User: What chemical problem does this site on the EthD domain-containing protein from Novosphingobium pose?

Advisor: It mixes nonpolar side chains with acidic and basic ones, so a binder has to cover greasy surface without burying charges unpaired. None of these binders has been made or tested, and all structures and binding effects are predictions.

User: Here are the sequences.

Target: MADAAPAGPVKLVILPRTRLGLGRAGLRRHLETVHGPMVVAEPAVSGGFTGYVHHYAQDLAGLPLLDDRDAVTVIRFAEPAAMAASKASEAYRLRVGPDEDNFRERDGSIALFAAERVVAPGADDALAKLLVFRAARGVDIERWALALAAIAARDDVHGVVTNLARVVEGDFPFTQFDEIGLAAGADPTVIAGVLADLAEPVLAPAATRHLLVEPVRFI

Starting minibinder: SFEDLSEEERKELIKKLILLIFKLIEEMDKAEEEGDEEEAEEIMKEINKIMSKLRRVQGSKDVFFNA

In silico complex, binder last:
């Protein structure tokens, strides 16, 4: 049997631990005006990206928060070879990689690969997303994706994606997370409540945390 | 030992190790689909060994940070 190269789309999800002293606003300023443009300007790093979206945390009251994160980055590749080439590039080693230390702490930063199910497209183009992180055991992702159709059908929702966390680097105490695109005027606490009611009988999660974010698409 | 690698040899090794991780992820997914939790756990242990090697080759604690 031929040794086939691994194939299929890659979704890399990065949760940086904000550099001490920088703050949420400082992190966003650096990512949006320095790091993001730097990545886009390096073809050896980003030429193989099929998606590059920063998600900047926004204030949210009334829910259990993932309050140690100020940003989440999603990078997409068409196949693993594209990620491998990016990571191995001289531009990453000499320029993009070193800039990472300007905005994050190595201790506490997380990276993971997501096994994605798109329930409805468009979340990255929404005005805001609600990210919902869950620790759950014996997850039936297909049954959960089916249940999410009810969320995807709402007038105040613009896209729904559910993710299983795979191969995690760092201390990520969750097994999965959802991305819910929110229309203008949507109340994230209402959406979170509907999600919790749907999840309870299917997932039986041990812990849930929320992050309201503004997606900013670079690629 | 890989400490004396040329720049090009190091780049090729990084690529090979990342591709091996993804091949093992595919195998782990198959084991999970078949309900073979013991095999999936063994495969995850192999992935972690390769991640440790990749950290050494890259000279960095961060295997996956890439932008």
């Amino acid at each position: 049997m031929a040794d086939a190269a691994p194939a299929g789309p890659v979704k890399l999800v990065i949760l940086p631990r904000t550099r001490l002293g920088l703050g949420r606003a400082g992190l966003r300023r650096h990512l949006e005006t320095v790091h993001g443009p730097m990545v886009v300007a390096e073809p050896a790093v980003s030429g193989g990206f099929t998606g590059y979206v920063h998600h900047y945390a926004q204030d949210l009251a009334g829910l259990p928060l993932l309050d140690d994160r100020d940003a989440v980055t999603v990078i997409r590749f068409a196949e693993p070879a594209a990620m491998a080439a990016s990571k191995a590039s001289e531009a990453y080693r000499l320029r993009v990689g070193p800039d990472e230390d300007n905005f994050r702490e190595r201790d506490g930063s997380i990276a993971l690969f997501a096994a994605e199910r798109v329930v409805a497209p468009g979340a990255d183009d929404a005005l805001a997303k609600l990210l919902v992180f869950r620790a759950a055991r014996g997850v039936d992702i297909e049954r959960w994706a089916l249940a999410l159709a009810a969320i995807a059908a709402r007038d105040d929702v613009h896209g729904v994606v559910t993710n299983l966390a795979r191969v995690v680097e760092g201390d990520f105490p969750f097994t999965q997370f959802d991305e819910i695109g929110l229309a203008a005027g949507a109340d994230p606490t209402v959406i979170a409540g509907v999600l919790a009611d749907l999840a309870e009988p299917v997932l039986a999660p041990a812990a849930t945390r929320h992050l309201l974010v503004e997606p900013v698409r670079f690629i | 030992s890989f400490e004396d690698l040329s720049e090009e040899e190091r780049k090729e090794l990084i690529k090979k190790l990342i591709l091996l991780i993804f091949k093992l992820i595919e195998e782990m997914d198959k084991a999970e689909e078949e309900g073979d939790e013991e095999e999936a756990e063994e495969i995850m242990k192999e992935i972690n060994k390769i991640m440790s090697k990749l950290r050494r080759v890259q000279g960095s604690k961060d295997v996956f940070f890439n932008a």

Each design mutates the template, the best binder so far. What happens with I18K, R55T and N66D?

Advisor: The design underperforms in silico by a wide margin. In the template, Ile18 on the first helix rests against target Ala84 and Lys87, Arg55 on the second pairs with target Glu169, and Asn66 in the tail loop grazes target Glu100. The variant cannot be placed reliably, so any explanation is tentative, but it removes a salt bridge and could bring like charges together at 18 and 66.

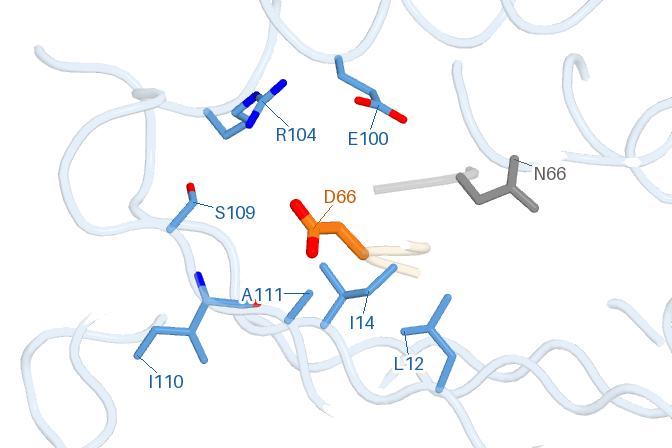
N66D near target Ile14, Glu100 and Arg104, with the variant laid onto the earlier pose, the old side chain gray, the new one orange and target residues blue. These views use one predicted model apiece and draw its polar contacts as dashes; the description keeps to bonds found in a majority of the models.

User: What about D62E and F65E in the tail?

Advisor: They are predicted to weaken binding. Binder Asp62 forms salt bridges with target Arg104 and Arg106, which the longer glutamate loses despite its identical charge. Glu65 gains a backbone hydrogen bond to target Tyr92 but puts an acid near target Glu100. Either mutation could be responsible.

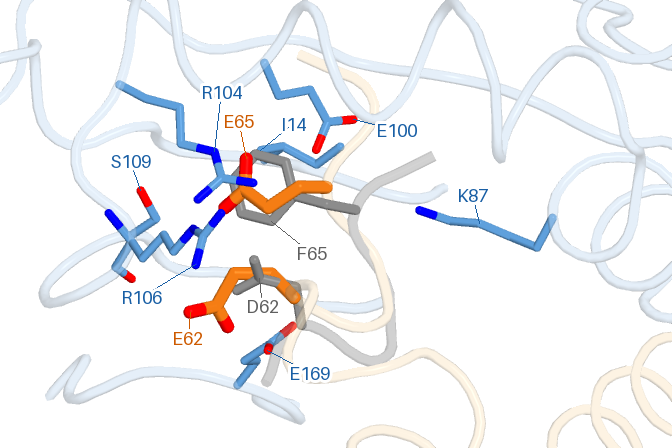
F65E and D62E with target Glu100, Arg104, Arg106 and Glu169.

User: And I14Y, L19I and E26L, along the first helix?

Advisor: Predicted binding is essentially unchanged, so the template stays. Binder residue 14 trades target Ala88 for Ala84 and Lys87. Ile19 only brushes target Pro6, Pro80 and Ala81, which leucine covers, and Leu26 loses the hydrogen bond to the backbone of target Ala7. New packing elsewhere may offset these losses.

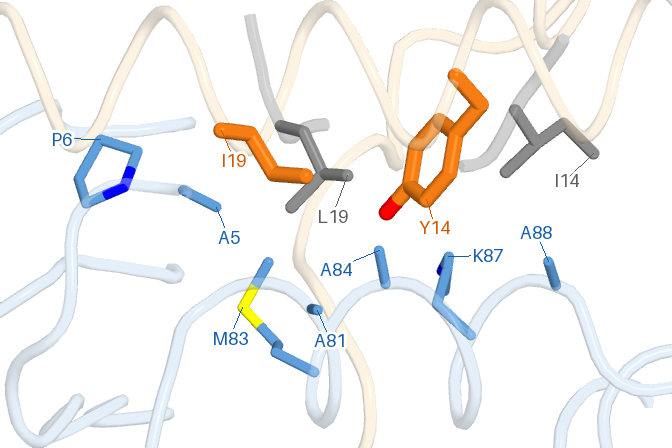
L19I and I14Y with target Pro6, Ala81, Ala84, Lys87 and Ala88.

User: How do K15L and M51G fare?

Advisor: The pair underperforms in silico. Binder Lys15 lies across target Ala84 and Ala88, whereas leucine touches Ala81 and Ala84. Met51, on the second helix, packs against target Val167 and Glu169. Glycine gives up that contact and tends to destabilize helices, making it a plausible culprit.

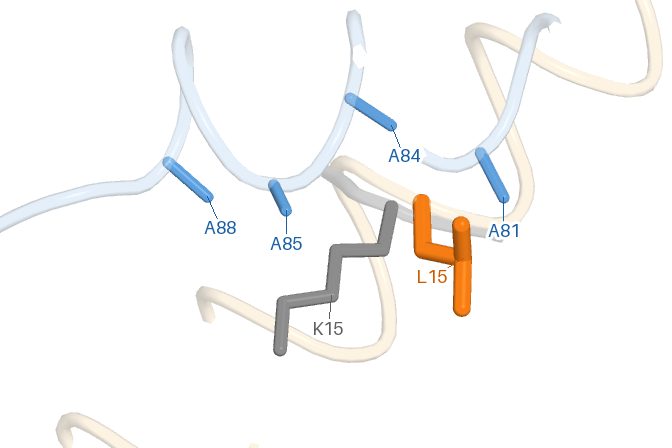
K15L with target Ala81, Ala84, Ala85 and Ala88.

User: What do K15W, F64M and A67I do?

Advisor: Weaker binding is predicted. Binder Trp15 shifts onto target Ala84 and Ala85. Met64 keeps the backbone hydrogen bond to target Glu169 but loses phenylalanine's packing, including that on Ala111, Phe113 and Val167. At the tail's tip, Ile67 reaches target Ile75 and Tyr92 but gives up a backbone hydrogen bond to Glu100.

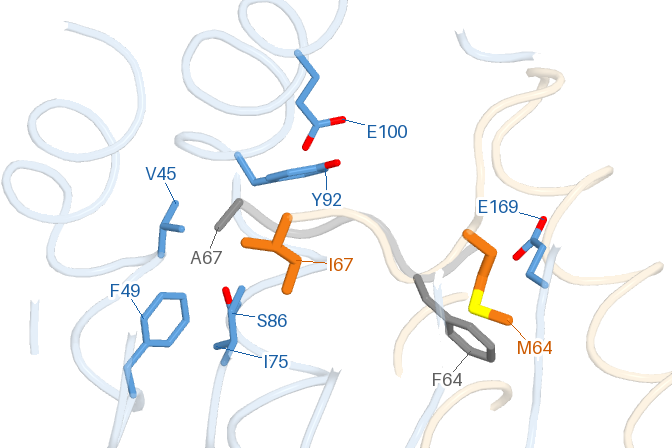
A67I and F64M with target Ile75, Tyr92, Glu100 and Glu169.

User: Suppose two phenylalanines become aliphatic, with F22L and F64I.

Advisor: The design performs about as well as the template in silico and is not adopted. On the first helix, Leu22 retains target Pro6, Pro80 and Phe113 but loses Val10 and Met83. Binder Ile64 keeps just the backbone bond to target Glu169. Neither ring seems essential, perhaps because binder Ile25 now packs against target Phe113.

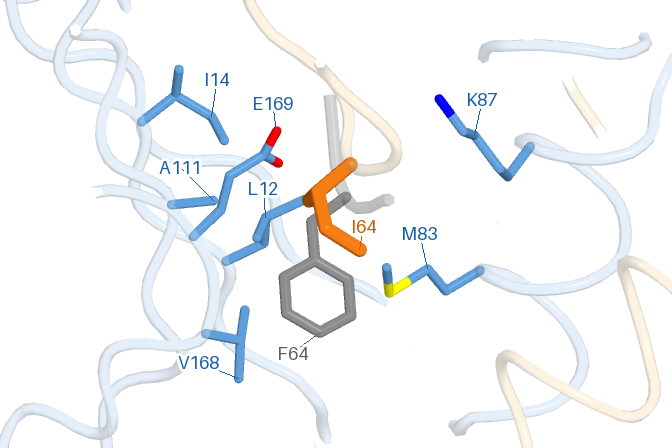
F64I with target Leu12, Ala111, Val168 and Glu169.

User: And adding hydroxyls, with L19T and F22Y?

Advisor: That is predicted to weaken binding greatly. Binder Leu19 spans target Pro6, Pro80, Ala81 and Ala84, but threonine scarcely reaches Ala84. Binder Tyr22 loses target Pro6 and Met83, and binder Glu26 loses its hold on target Pro6 and Ala7. This nonpolar patch probably offers hydroxyls little in return for shedding water.

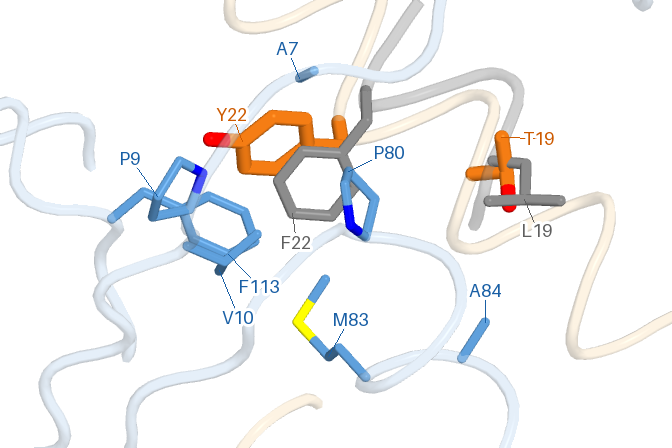
F22Y and L19T with target Val10, Pro80, Met83, Ala84 and Phe113.

User: What comes of D29E and V63A?

Advisor: This design outperforms the template in silico and replaces it. On the first helix, Glu29 keeps the salt bridge to target Arg166, and its longer chain also packs against that arginine. In the tail, Ala63 keeps its backbone bond to target Glu169, while losing the packing there and a backbone bond to Lys87. Binder Phe65 gains target Pro16 and Arg104, and binder Ala67 bonds to target Tyr52. The smaller residue may let the tail settle, though neither mutation is assessed alone.

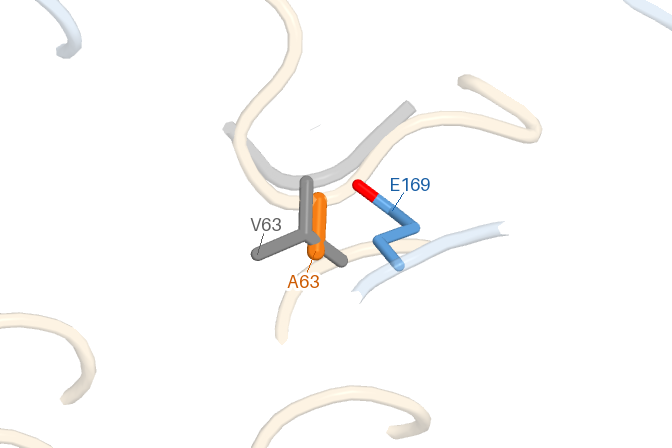
V63A beside target Glu169.

User: What follows from A63Y and F64Y?

Advisor: Predicted binding weakens sharply, and the binder shifts position. Its Tyr63 lies against target Tyr92, Arg93 and Gly97, without alanine's backbone bond to Glu169. Binder Tyr64 touches target Glu169 but loses its own backbone bond there, along with the packing on Ala111, Phe113 and Val167. Two bulky polar rings may not fit where the tail follows the target's strand.

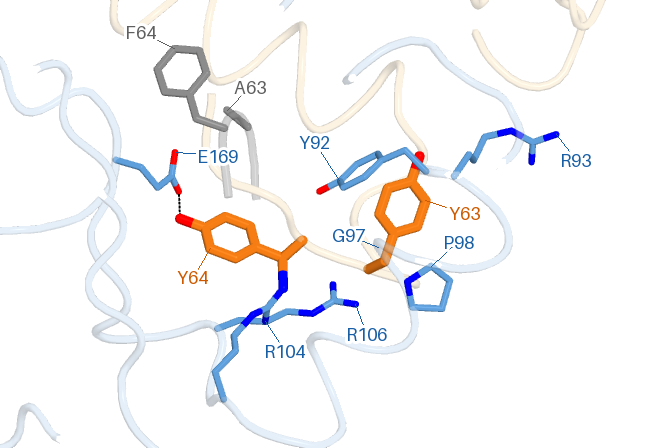
F64Y and A63Y with target Tyr92, Arg93, Gly97 and Glu169, the old binder laid onto the new pose.

User: How about K11H, E26R and D62W?

Advisor: Together they underperform in silico. On the first helix, His11 trades packing on target Glu90 for a hydrogen bond to Arg93, and Arg26 leaves target Pro6 but bonds to the backbone from Ala7 to Pro9. Binder Trp62 lies on target Glu169 and Gly170. It cannot replace aspartate's salt bridges to target Arg104 and Arg106, a likely cost.

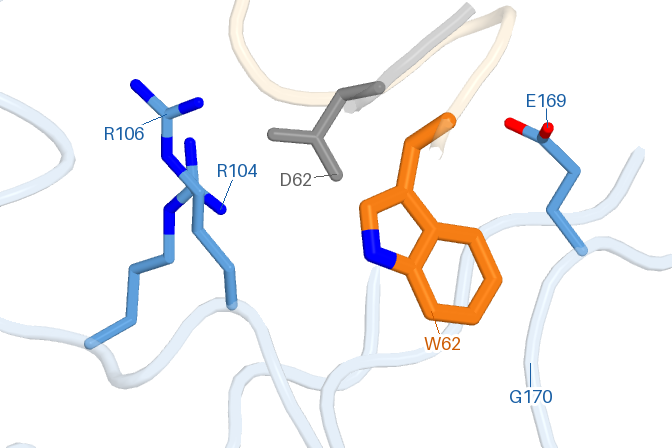
D62W with target Arg104, Arg106, Glu169 and Gly170.

User: What is the result of I14V, F64L and N66V?

Advisor: They are predicted to strengthen binding, and all are carried into the template. Binder Val14 still touches target Ala88. Binder Leu64 keeps target Phe113 and the backbone bond to Glu169, but releases Ala111 and Val167. Where binder Asn66 packs on target Tyr92, valine also reaches Lys87. A nonpolar group may suit that ring and lysine's hydrocarbon stem better, although the credit cannot be divided.

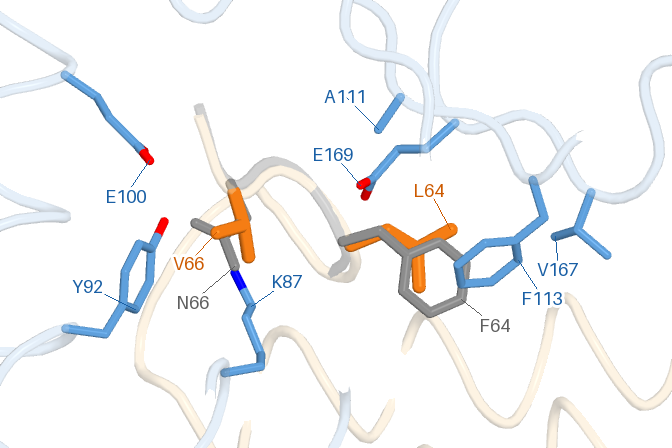
F64L and N66V with target Lys87, Tyr92, Phe113 and Glu169.

User: And F22V, D62N and A67F?

Advisor: In silico, this design underperforms the template. Binder Val22 loses target Val10 and Met83, and uncharged Asn62 loses the salt bridges to target Arg104 and Arg106. Binder Phe67 finds target Val45, Phe49, Ile75 and Tyr92, but gives up alanine's backbone bonds to Tyr52 and Glu100. The added nonpolar contact apparently does not cover these losses.

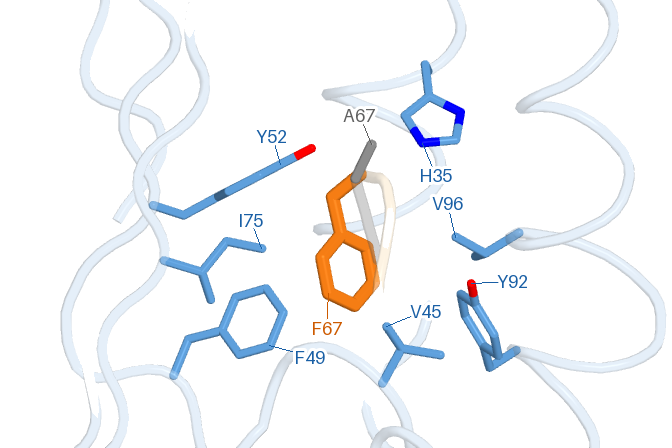
A67F with target Val45, Phe49, Tyr52, Ile75 and Tyr92.

User: What about L20F with F22Y?

Advisor: The prediction is for weaker binding. Binder position 20 has no lasting contact with the target as either residue. Tyr22 keeps most of phenylalanine's partners but loses target Met83, and binder Glu26 again loses its bond to target Ala7. Suspicion falls on the hydroxyl, though Phe20 could act indirectly.

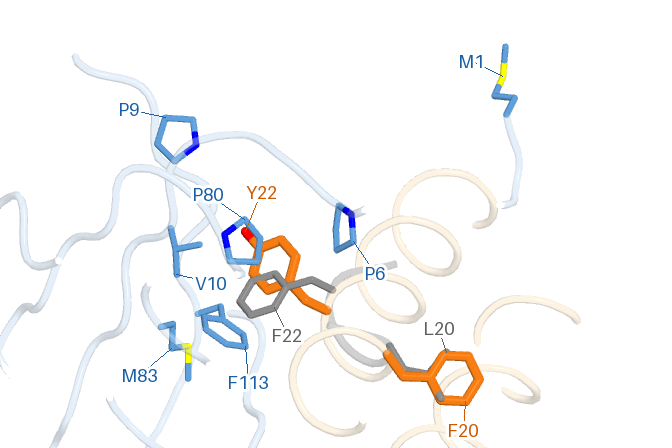
F22Y and L20F with target Pro6, Val10, Pro80, Met83 and Phe113.

User: Do M44I and F65R change anything?

Advisor: Predicted binding holds roughly level, and the template remains. On the second helix, Met44 only skims target Arg166 and Val167, so isoleucine has little to lose. Binder Arg65 gives up much of the ring's packing, including target Ile14, Pro16 and Ala111, and sits near the like charge of Arg104. It keeps the backbone bonds to target Lys87 and Tyr92 and adds a salt bridge to Glu100, which may compensate.

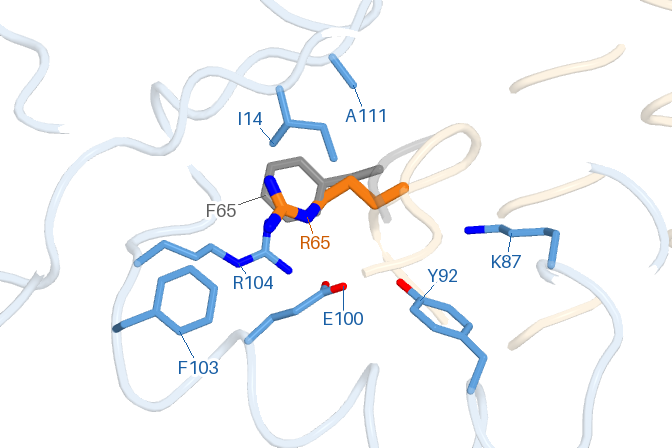
F65R with target Ile14, Lys87, Tyr92, Glu100 and Arg104.

User: How do I18M, A63N and A67F compare?

Advisor: The combination is predicted to weaken binding. Binder Met18 touches target Ala84 and Lys87, as isoleucine does. Binder Asn63 exchanges the backbone bond to target Glu169 for a hydrogen bond to Arg104. Binder Phe67 packs extensively, reaching target Leu12, Ile75 and Phe77, but again loses the bonds to Tyr52 and Glu100. Keeping the tail's backbone anchored may matter more than adding contact.

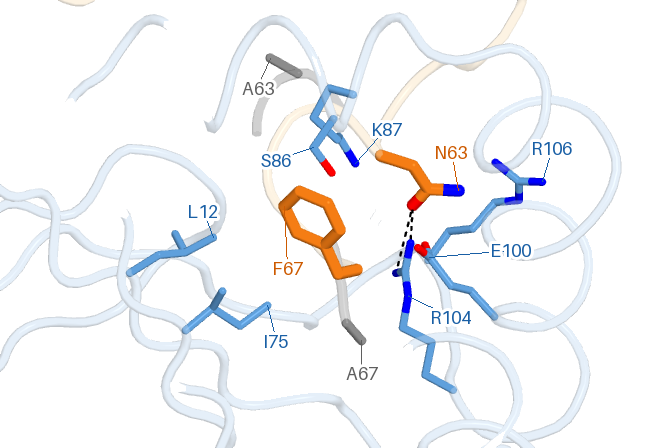
A67F and A63N with target Leu12, Ile75, Glu100 and Arg104.

User: And E27W, M51Y and Q58W?

Advisor: These mutations underperform in silico. Binder position 27 stays clear of the target. On the second helix, Tyr51 keeps methionine's packing on target Glu169, adds a hydrogen bond to it and reaches Val168. Binder Trp58 rests on target Ala88 and Arg93, where glutamine merely grazes Lys87. These gains don't explain the outcome, but binder Ile25 and Ile47 lose target Val167, and binder Ser60 loses target Arg106, hinting that the bulk disturbs neighbouring contacts.

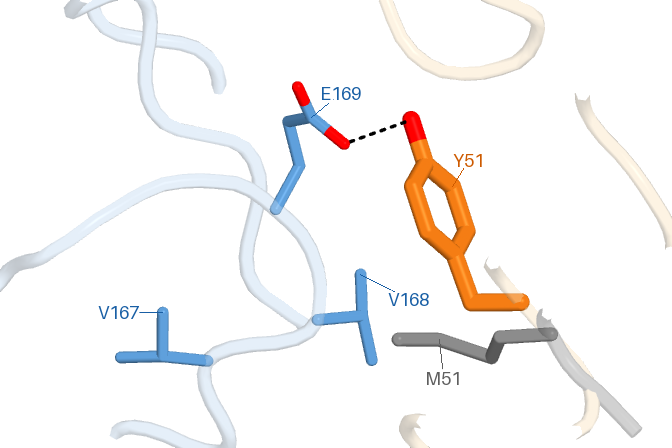
M51Y with target Val167, Val168 and Glu169.

User: Which design is best overall?

Advisor: The one carrying I14V, D29E, V63A, F64L and N66V. It far outperforms the starting binder in silico, and its interface is predicted with confidence.

Its sequence: SFEDLSEEERKELVKKLILLIFKLIEEMEKAEEEGDEEEAEEIMKEINKIMSKLRRVQGSKDALFVA

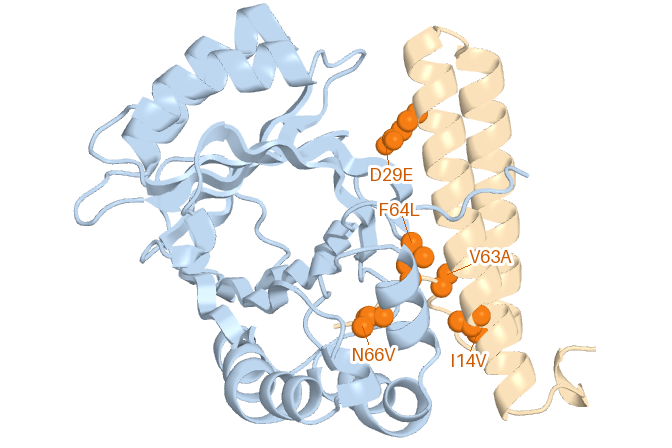
The whole final complex, with the target pale blue, the binder pale orange and side chains that differ from the start as orange spheres.

User: So what does this target want from a binder?

Advisor: Mutations come in groups here, so single-position preferences are inferences. On the binder's helices, the predictions favor nonpolar side chains: Ile18 against target Ala84 and Lys87, Leu19 and Phe22 over the patch around target Pro6 and Pro80, and Ile25 and Ile47 on target Val167. They also favor matched charges, with binder Glu29 facing target Arg166, binder Arg55 facing target Glu169, and binder Asp62 engaging target Arg104 and Arg106.

In the tail, they favor alanine at 63 and 67 and leucine at 64, preserving backbone bonds to target Glu169, Tyr52 and Glu100. Valine suits 66, and 65 appears to accept phenylalanine or arginine. The predictions argue against hydroxyls at 19 and 22, glycine or tyrosine at 51, replacing Asp62, an acid at 65, and large side chains at 63 or 67, even when they touch more of the target.